Designing an antibody against a winged helix-turn-helix regulator

The target is a winged helix-turn-helix transcriptional regulator from unclassified Candidatus Micrarchaeota, or possibly one domain of it: MEFERVFVRISKRHGFKPPILKEIVFLRSKGHSNLEIADEVGISRNTVSHYMEKMRELEDDEAAELFSLVSLMMARHRRAMLETLKSFE

The starting binder is an antibody Fv: VH: EVQLLESGGGLVQPGGSLRLSCAASGFTFSSYAMAWVRQAPGKGLEWVSRISQTGNRIHYADSVKGRFTISRDNSKNTLYLQMNSLRAEDTAVYYCAGRERIFFFLFGPFDFEIKEHWGQGTLVTVSS VL: DIQMTQSPSSLSASVGDRVTITCRASQSILIFLAWYQQKPGKAPKLLIYKASTLQTGVPSRFSGSGSGTEFSLTISGLQPDDFATYYCQQFRSSRWTFGQGTKVEIK

The two are predicted to dock like this:
């Protein structure tokens, strides 16, 4: 299964918007609060909270796919940060 | 006090039917995905079926597909397993289990905890 | 389905020993592995999930490690209460599968 389709499939099943879900999960994994996420994405705190509560209904395979995708996104982010720091040496 | 209590087990002839029930109390039943797991005498654990929180997603082991039907009634806090066309290899203790995944978002990366509850099982014996 | 293979099928050890049980998955399950303890006549009890996270109330002598396809459960300082059968279980898929079990006997 292609990773980009994970957000679309989960979003369709649970009433999410794929780009919104992606941003919420990514920013949360970086340690952002619901308030910070709402401000950055341009949505209400209630919408962020609603997404978080609906995630409790994910199937095991959906949760595992999302976890794998977020882990990849965070690894790429970490590599980009390390490459930036290395360029200042 | 959290409790899952299975009932409906017993002795049945091959080809017969049984309906198992699992009554839940002490927790928010509708927040839990539910499963049936069985264990034949002297054998290991075998997953039988799983049903989502709302009942809209259902999975069966190949060994029971087409013969068993899992269902739930969230207004009664009860999980069910309808078992038809029973065979000798269906003889087992049948456990009811529930799992809730709770995501942590407060102080760290995307992560989760599991809350899980099991009943003590009900014995189903299929023999002539 | 994802096959889970445990080894050994049984072992005997003395109180205070360190024992290790291994579990292999037929394909990657990332970290989505649980370990259960089951005593005769009782329901299984969840010990560890996400390969290495101890469930609340589980003694710290239990530890888990691994990711992908290879996993282990270690009991450091085996106690009489640890006589039981242990199962690994993958939950990478909504179609759960268990290992065949490892019986731990205390001598």
């Amino acid at each position: 299964m292609e990773f980009e389709r994970v957000f679309v499939r989960i979003s369709k099943r649970h009433g999410f918007k794929p780009p919104i879900l992606k941003e919420i999960v990514f920013l949360r994994s970086k340690g952002h609060s619901n308030l910070e996420i709402a401000d950055e994405v341009g949505i209400s705190r209630n919408t962020v909270s609603h997404y978080m509560e609906k995630m409790r209904e994910l199937e095991d395979d959906e949760a595992a796919e999302l976890f794998s995708l977020v882990s990849l996104m965070m690894a790429r982010h970490r590599r980009a940060m390390l490459e930036t720091l290395k360029s200042f040496e | 006090e959290v409790q899952l209590l299975e009932s409906g087990g017993g002795l049945v002839q091959p080809g017969g039917s049984l309906r198992l029930s699992c009554a839940a109390s002490g927790f928010t039943f509708s927040s839990y995905a539910m499963a049936w797991v069985r264990q034949a005498p002297g054998k290991g654990l075998e997953w039988v079926s799983r049903i989502s929180q709302t009942g809209n997603r259902i999975h069966y082991a190949d060994s029971v597909k087409g013969r068993f039907t899992i269902s739930r009634d969230n207004s009664k806090n009860t999980l069910y397993l309808q078992m038809n066309s029973l065979r000798a290899e269906d003889t087992a203790v049948y456990y009811c289990a529930g799992r809730e995944r709770i995501f942590f978002f407060l102080f760290g990366p995307f992560d989760f905890e599991i809350k899980e509850h099991w009943g003590q099982g009900t014995l189903v014996t299929v023999s002539s | 389905d994802i096959q889970m293979t445990q080894s050994p099928s049984s072992l005997s050890a003395s109180v205070g020993d360190r024992v290790t049980i291994t579990c292999r998955a037929s394909q990657s399950i990332l970290i989505f592995l649980a370990w259960y303890q089951q005593k005769p006549g009782k329901a299984p009890k969840l010990l560890i999930y996400k390969a290495s996270t101890l469930q609340t109330g589980v003694p710290s002598r239990f530890s888990g490690s691994g990711s992908g396809t290879e996993f282990s459960l270690t009991i450091s300082g085996l106690q009489p209460d640890d006589f039981a059968t242990y199962y690994c279980q993958q939950f990478r898929s909504s179609r759960w599968t268990f290992g065949q079990g490892t019986k731990v006997e205390i001598k």

The site is mostly helical. On the target, Val25, Met55, Leu66, Phe67 and Val70 offer a hydrophobic surface, while Glu57, Glu59, Asp60 and Asp61 form an acidic stretch around a short loop. Heavy CDR3 covers the hydrophobic surface, heavy CDR2 and light CDR3 face the acids, and light CDR1 rests against target Ala64 and Phe67.

Numbering runs sequentially along each chain. Antibody residues are marked heavy or light, and unmarked residues belong to the target. All structures and binding effects here are computed, and none is measured. Each variant is made from, and compared with, the best design so far.

What happens with asparagine in place of light Ser94, in CDR3? It is predicted to bind better and is carried forward. Serine hydrogen-bonds to Glu59, Asp61 and the backbone of Asp60. Asparagine gives up the Glu59 bond, but packs against Glu59 and Asp61 and adds a bond to the Asp61 backbone. Its longer amide probably fits this polar turn more closely.

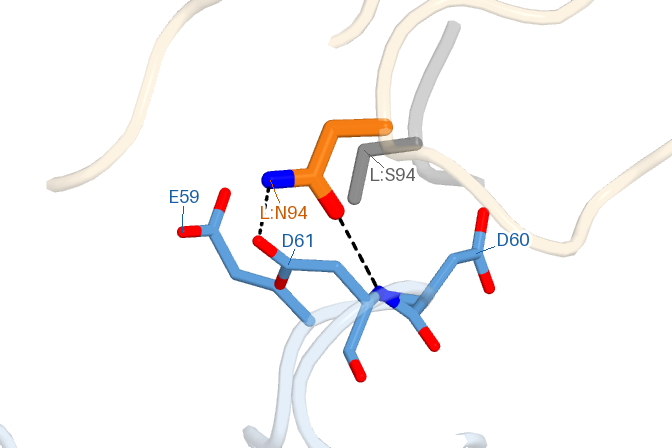
Asparagine (orange) in place of light Ser94 (gray), with target Glu59, Asp60 and Asp61 (blue). Here and below, any dashes link polar atoms that lie close in one sampled model; the description keeps to bonds found in a majority of the models.

What about tryptophan in place of heavy Phe103 and tyrosine in place of heavy Pro109, both in CDR3? The pair is superior by the score, and both stay. Phenylalanine lies against Met55 and Leu58; tryptophan contacts Met55, Ala63 and Phe67, and its indole donates a hydrogen bond to the Met55 backbone, which phenylalanine cannot do. Tyrosine rests on Arg78, where proline only grazed Ser29. Either mutation could account for the gain.

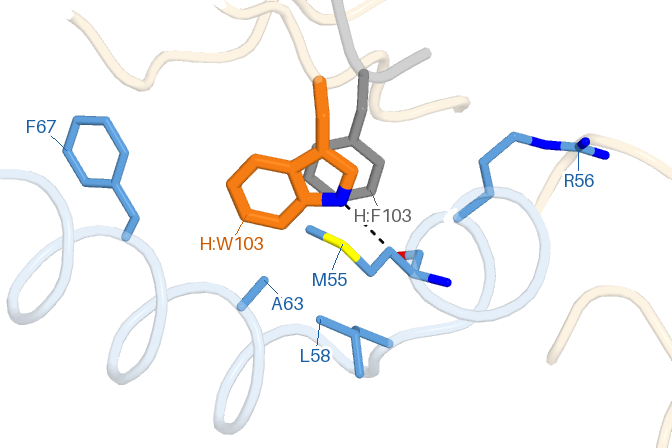
Tryptophan in place of heavy Phe103, with target Met55, Arg56, Leu58, Ala63 and Phe67.

How does the design fare with leucine in place of heavy Trp103 and phenylalanine in place of heavy Gly108? It is predicted to bind worse. Phenylalanine keeps glycine's backbone bonds to Ser29 and Arg78 and adds packing on Lys30, His77, Arg78 and Met81. Leucine, however, loses the Met55 hydrogen bond and the reach to Ala63 and Phe67, which may outweigh that new surface.

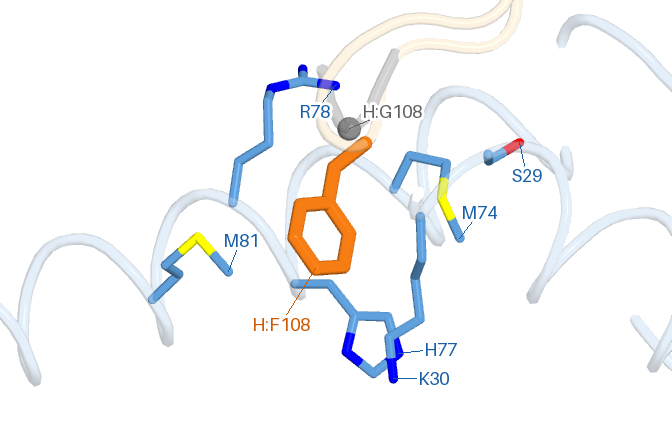
Phenylalanine in place of heavy Gly108, with target Ser29, Lys30, His77, Arg78 and Met81.

And leucine in place of heavy Trp103 with serine in place of light Asn94? This variant is inferior by the score. Leucine contacts only Met55, and serine returns to its earlier hydrogen bonds without asparagine's packing. Serine has already scored lower on its own, so leucine's share is uncertain.

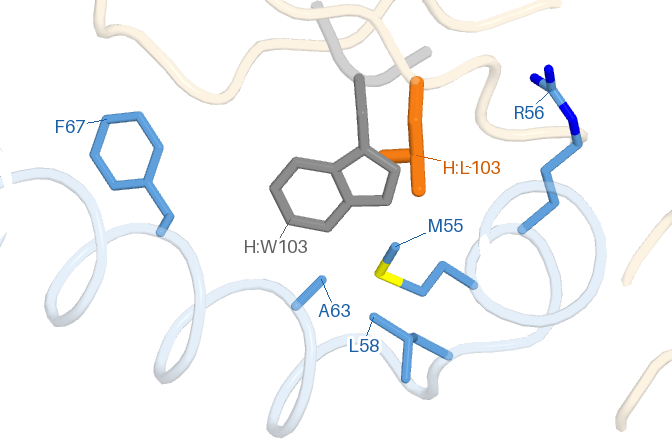
Leucine in place of heavy Trp103, with target Met55, Ala63 and Phe67.

What follows from asparagine in place of heavy His59, in CDR2, and histidine in place of heavy Gly108? Together they are predicted to be deleterious. Heavy His59 hydrogen-bonds to Glu59 and lies against it, whereas the shorter asparagine makes no lasting contact. The new histidine picks up the same neighbours as phenylalanine did there, evidently without enough benefit to compensate.

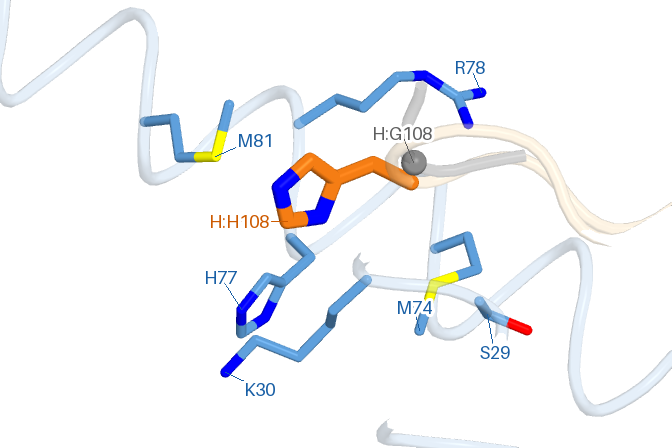
Histidine in place of heavy Gly108, with target Ser29, Lys30, His77, Arg78 and Met81.

Suppose we put isoleucine in place of heavy Tyr109 and valine in place of heavy Phe110? Predicted binding is worse. The phenylalanine ring sits among Val25, Met55, Leu66, Phe67 and Val70, but valine reaches only Ser29 and Val70. Isoleucine also lets go of Arg78. Both replacements are hydrophobic, so the likely problem is size and shape.

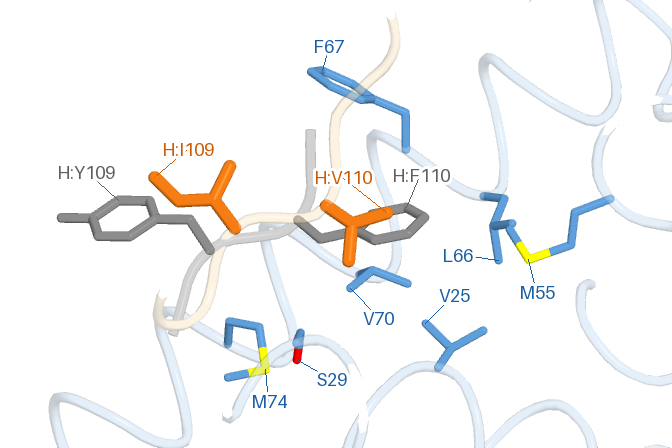
Isoleucine in place of heavy Tyr109 and valine in place of heavy Phe110, with target Val25, Ser29, Met55, Leu66, Phe67 and Val70.

What does tryptophan in place of light Arg92, in CDR3, do? The mutation is predicted to be deleterious. Both side chains rest on Ala64, but arginine also forms a salt bridge with Glu65 in this comparison. A positive charge plausibly suits this acidic neighbourhood, although that bridge is not present in every model.

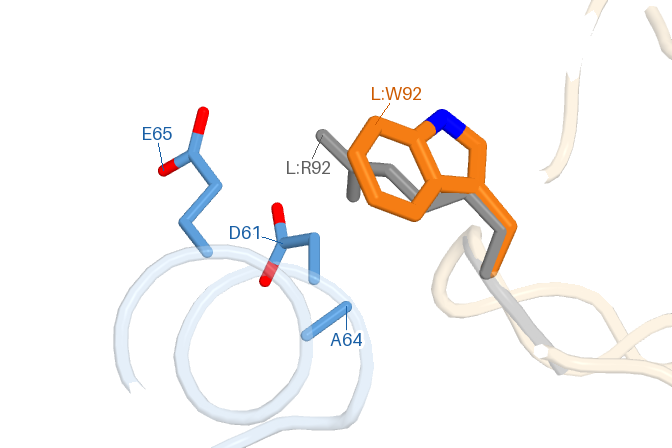
Tryptophan in place of light Arg92, with target Asp61, Ala64 and Glu65.

How about phenylalanine in place of heavy Arg57, in CDR2, and proline in place of heavy Phe107, in CDR3? The variant is superior by the score and becomes the best design so far. Arginine pairs with Glu59 and bonds to the Arg13 backbone, but sits near Arg13's positive charge. The neutral ring removes that likely repulsion and lies against Arg13, His14, Glu57 and Glu59, while heavy Ser52 and heavy Thr54 gain hydrogen bonds to Glu57. Proline settles on Gly31, where phenylalanine merely brushed Ser29. The credit cannot be divided.

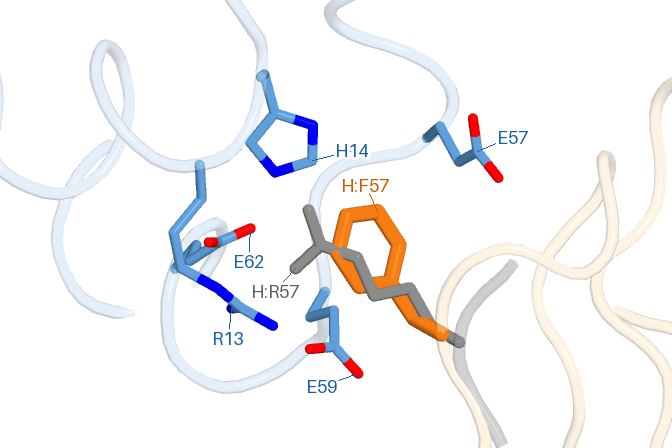
Phenylalanine in place of heavy Arg57, with target Arg13, His14, Glu57 and Glu59.

What comes of asparagine in place of heavy Thr54 and arginine in place of heavy Leu106? The pair is predicted to be neutral and is not kept. Asparagine retains a hydrogen bond to Glu57, though threonine's packing and backbone bond go, as do the contacts of heavy Ser52. Heavy position 106 hardly meets the target with either side chain, which may explain its tolerance.

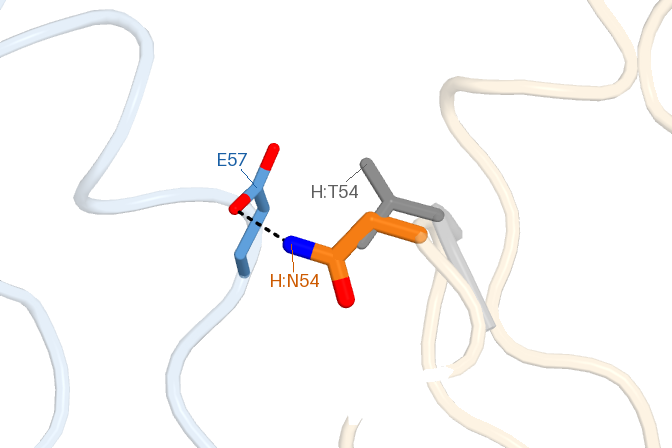
Asparagine in place of heavy Thr54, with target Glu57.

Now, what of leucine in place of heavy Trp103 with tryptophan in place of heavy Gly108? This is predicted to bind worse. Leucine scarcely reaches Met55. The new tryptophan covers Lys30, His77, Arg78 and Met81, but glycine's backbone bond to Arg78 disappears, and heavy Phe110 leaves Met55. Contact at the rim seems a poor exchange for contact at the centre.

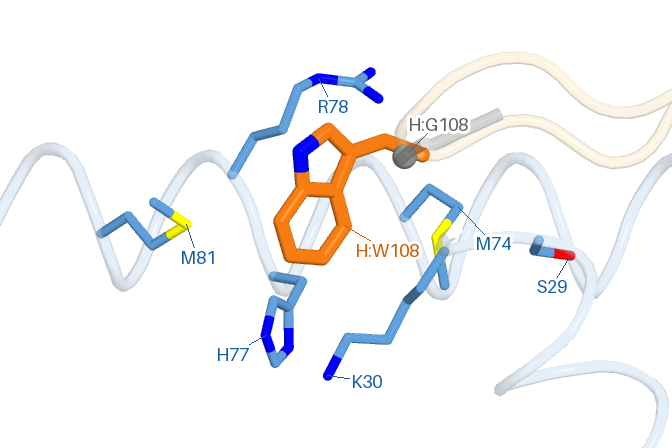
Tryptophan in place of heavy Gly108, with target Ser29, Lys30, His77, Arg78 and Met81.

Where do leucine in place of heavy Tyr109 and glycine in place of light Ser93 leave us? The result is inferior by the score. Leucine loses tyrosine's packing on Arg78 and its backbone bond with Ser29. Light position 93 is marginal before and after, so the missing ring is the likelier cause, though glycine could also loosen its loop.

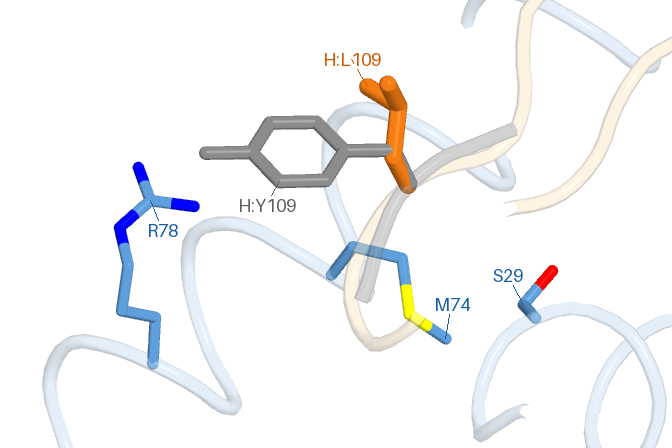
Leucine in place of heavy Tyr109, with target Ser29, Met74 and Arg78.

What if we try histidine in place of heavy Phe105 and asparagine in place of heavy Gly108? The combination is predicted to be deleterious. Phenylalanine lies against Arg28, Ser29 and Met52, while the more polar histidine finds no stable partner. Asparagine loses glycine's backbone bonds, and heavy Pro107 and heavy Tyr109 lose their contacts too, suggesting that the loop's tip has shifted.

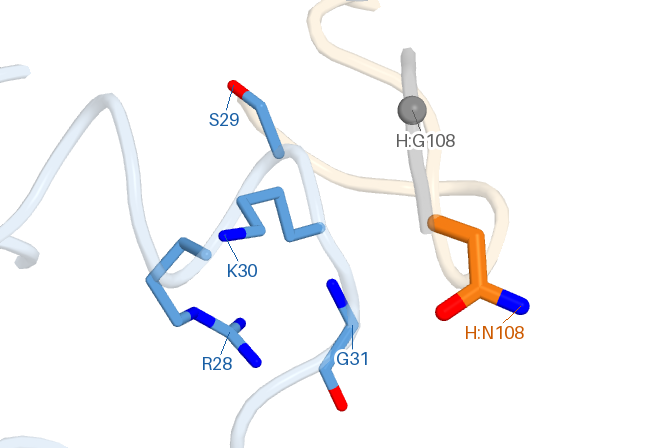
Asparagine in place of heavy Gly108, with the old binder overlaid on the new pose, beside target Arg28, Ser29, Lys30 and Gly31.

What is the effect of leucine in place of heavy Pro107 and tryptophan in place of light Phe91? The design is predicted to bind worse. Leucine gives up proline's close fit on Gly31, and heavy Ser52 and heavy Phe57 lose hold of Glu57. Either ring at light position 91 only skims Asp60. Proline's rigidity may help shape the loop, but crowding by tryptophan cannot be excluded.

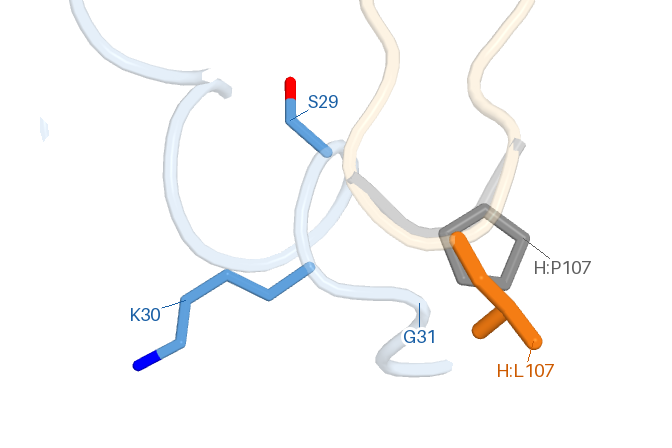
Leucine in place of heavy Pro107, with target Ser29, Lys30 and Gly31.

And valine in place of light Phe91 with asparagine in place of light Ser93? The score is about unchanged, and neither is adopted. Old and new side chains alike stay at the fringe of Asp60 and Asp61, so there is probably little to gain or lose directly.

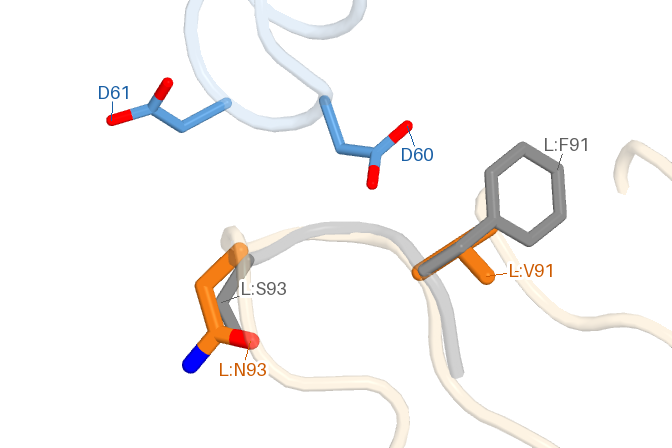
Valine in place of light Phe91 and asparagine in place of light Ser93, with target Asp60 and Asp61.

What about tyrosine in place of heavy Thr54 and leucine in place of light Phe32, in CDR1? The predicted effect is neutral, so the best design so far stands. Tyrosine lies against Glu57 without threonine's hydrogen bonds, and leucine keeps Ala64 but loses Phe67. The contacts do not explain why these losses cost so little.

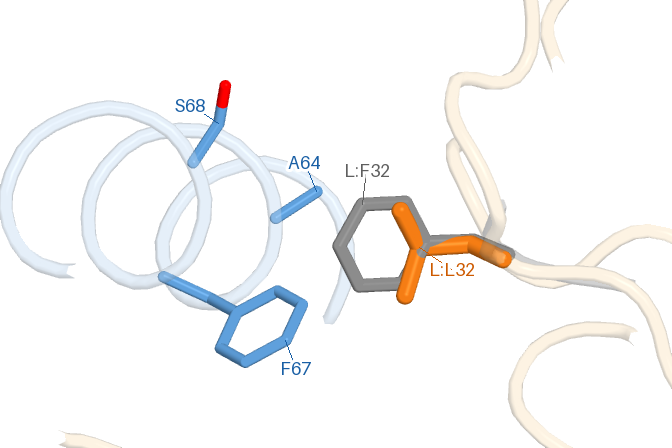
Leucine in place of light Phe32, with target Ala64, Phe67 and Ser68.

How do lysine in place of heavy His59 and histidine in place of light Asn94 perform? They are inferior by the score. Lysine might seem a natural partner for Glu59, yet it forms no salt bridge and loses histidine's hydrogen bond. The new histidine loses asparagine's bonds to Asp60 and Asp61. This acidic turn appears to need well-placed donors more than added charge.

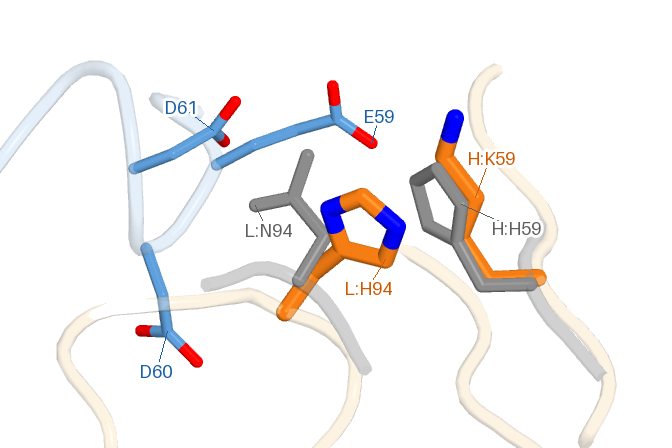
Lysine in place of heavy His59 and histidine in place of light Asn94, with target Glu59, Asp60 and Asp61.

What do leucine in place of heavy Trp103 and serine in place of light Asn94 do, now that heavy Phe57 and heavy Pro107 are present? Again the pair is predicted to bind worse. Leucine retains only packing on Met55, and serine only a bond to the Asp60 backbone. Heavy Pro107, Tyr109 and Phe110 also shed contacts, so the disturbance seems to spread along the loop.

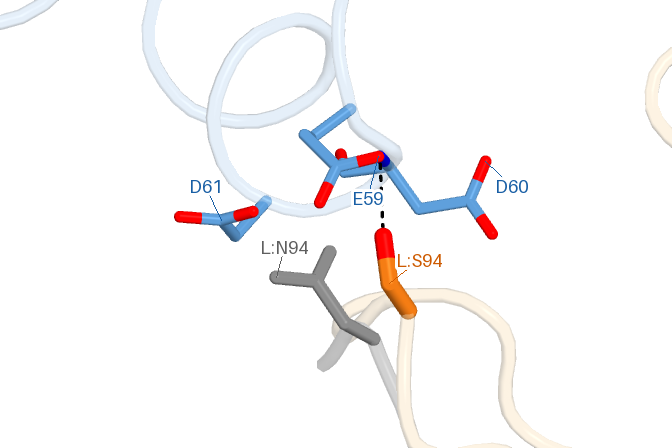
Serine in place of light Asn94, with target Glu59, Asp60 and Asp61.

What happens with asparagine in place of heavy Arg50, in CDR2? It is predicted to be neutral and is not retained. The salt bridge with Asp60 goes, and asparagine makes no consistent contact. That bridge may be dispensable because heavy Arg101 and light Trp96 also engage Asp60.

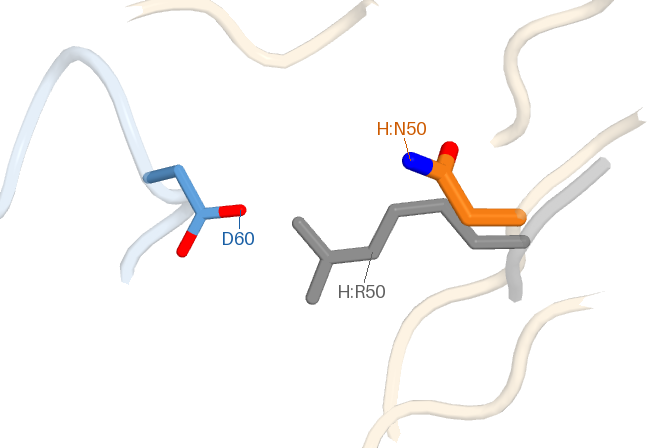
Asparagine in place of heavy Arg50, with target Asp60.

The best design overall carries heavy Phe57, Trp103, Pro107 and Tyr109, plus light Asn94. It is far superior to the start by the score, and its interface is predicted with confidence: VH: EVQLLESGGGLVQPGGSLRLSCAASGFTFSSYAMAWVRQAPGKGLEWVSRISQTGNFIHYADSVKGRFTISRDNSKNTLYLQMNSLRAEDTAVYYCAGRERIWFFLPGYFDFEIKEHWGQGTLVTVSS VL: DIQMTQSPSSLSASVGDRVTITCRASQSILIFLAWYQQKPGKAPKLLIYKASTLQTGVPSRFSGSGSGTEFSLTISGLQPDDFATYYCQQFRSNRWTFGQGTKVEIK

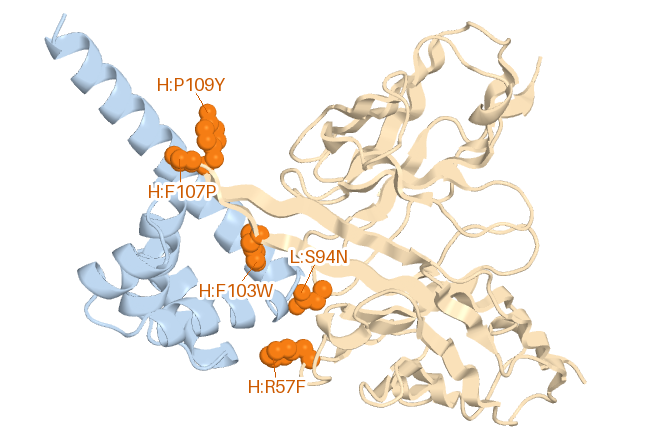
The final complex, with the target pale blue, the binder pale orange and the side chains that differ from the start as orange spheres.

So what does this target want? The predictions favor large aromatics over the hydrophobic surface around Met55 and Phe67: heavy Trp103, which also bonds to the target's backbone, and heavy Phe110. Beside them, they favor heavy Phe105 against Arg28 and Met52, heavy Tyr109 against Arg78, and a compact heavy Pro107 and Gly108 near Ser29 and Gly31. At the acidic stretch they favor well-placed donors, light Asn94 and heavy His59, with light Arg92 nearby and a neutral ring, heavy Phe57, beside Arg13. Heavy Arg101 pairs with Asp60 but is never varied.

The predictions argue against trading the heavy CDR3 rings for aliphatic or smaller polar side chains, and against counting on bulk at heavy position 108 to repay losses elsewhere. Heavy positions 50, 54 and 106 and light position 32 look more tolerant. Most of these preferences come from paired mutations, and only light Asn94 and light Arg92 are favored by variants that isolate them.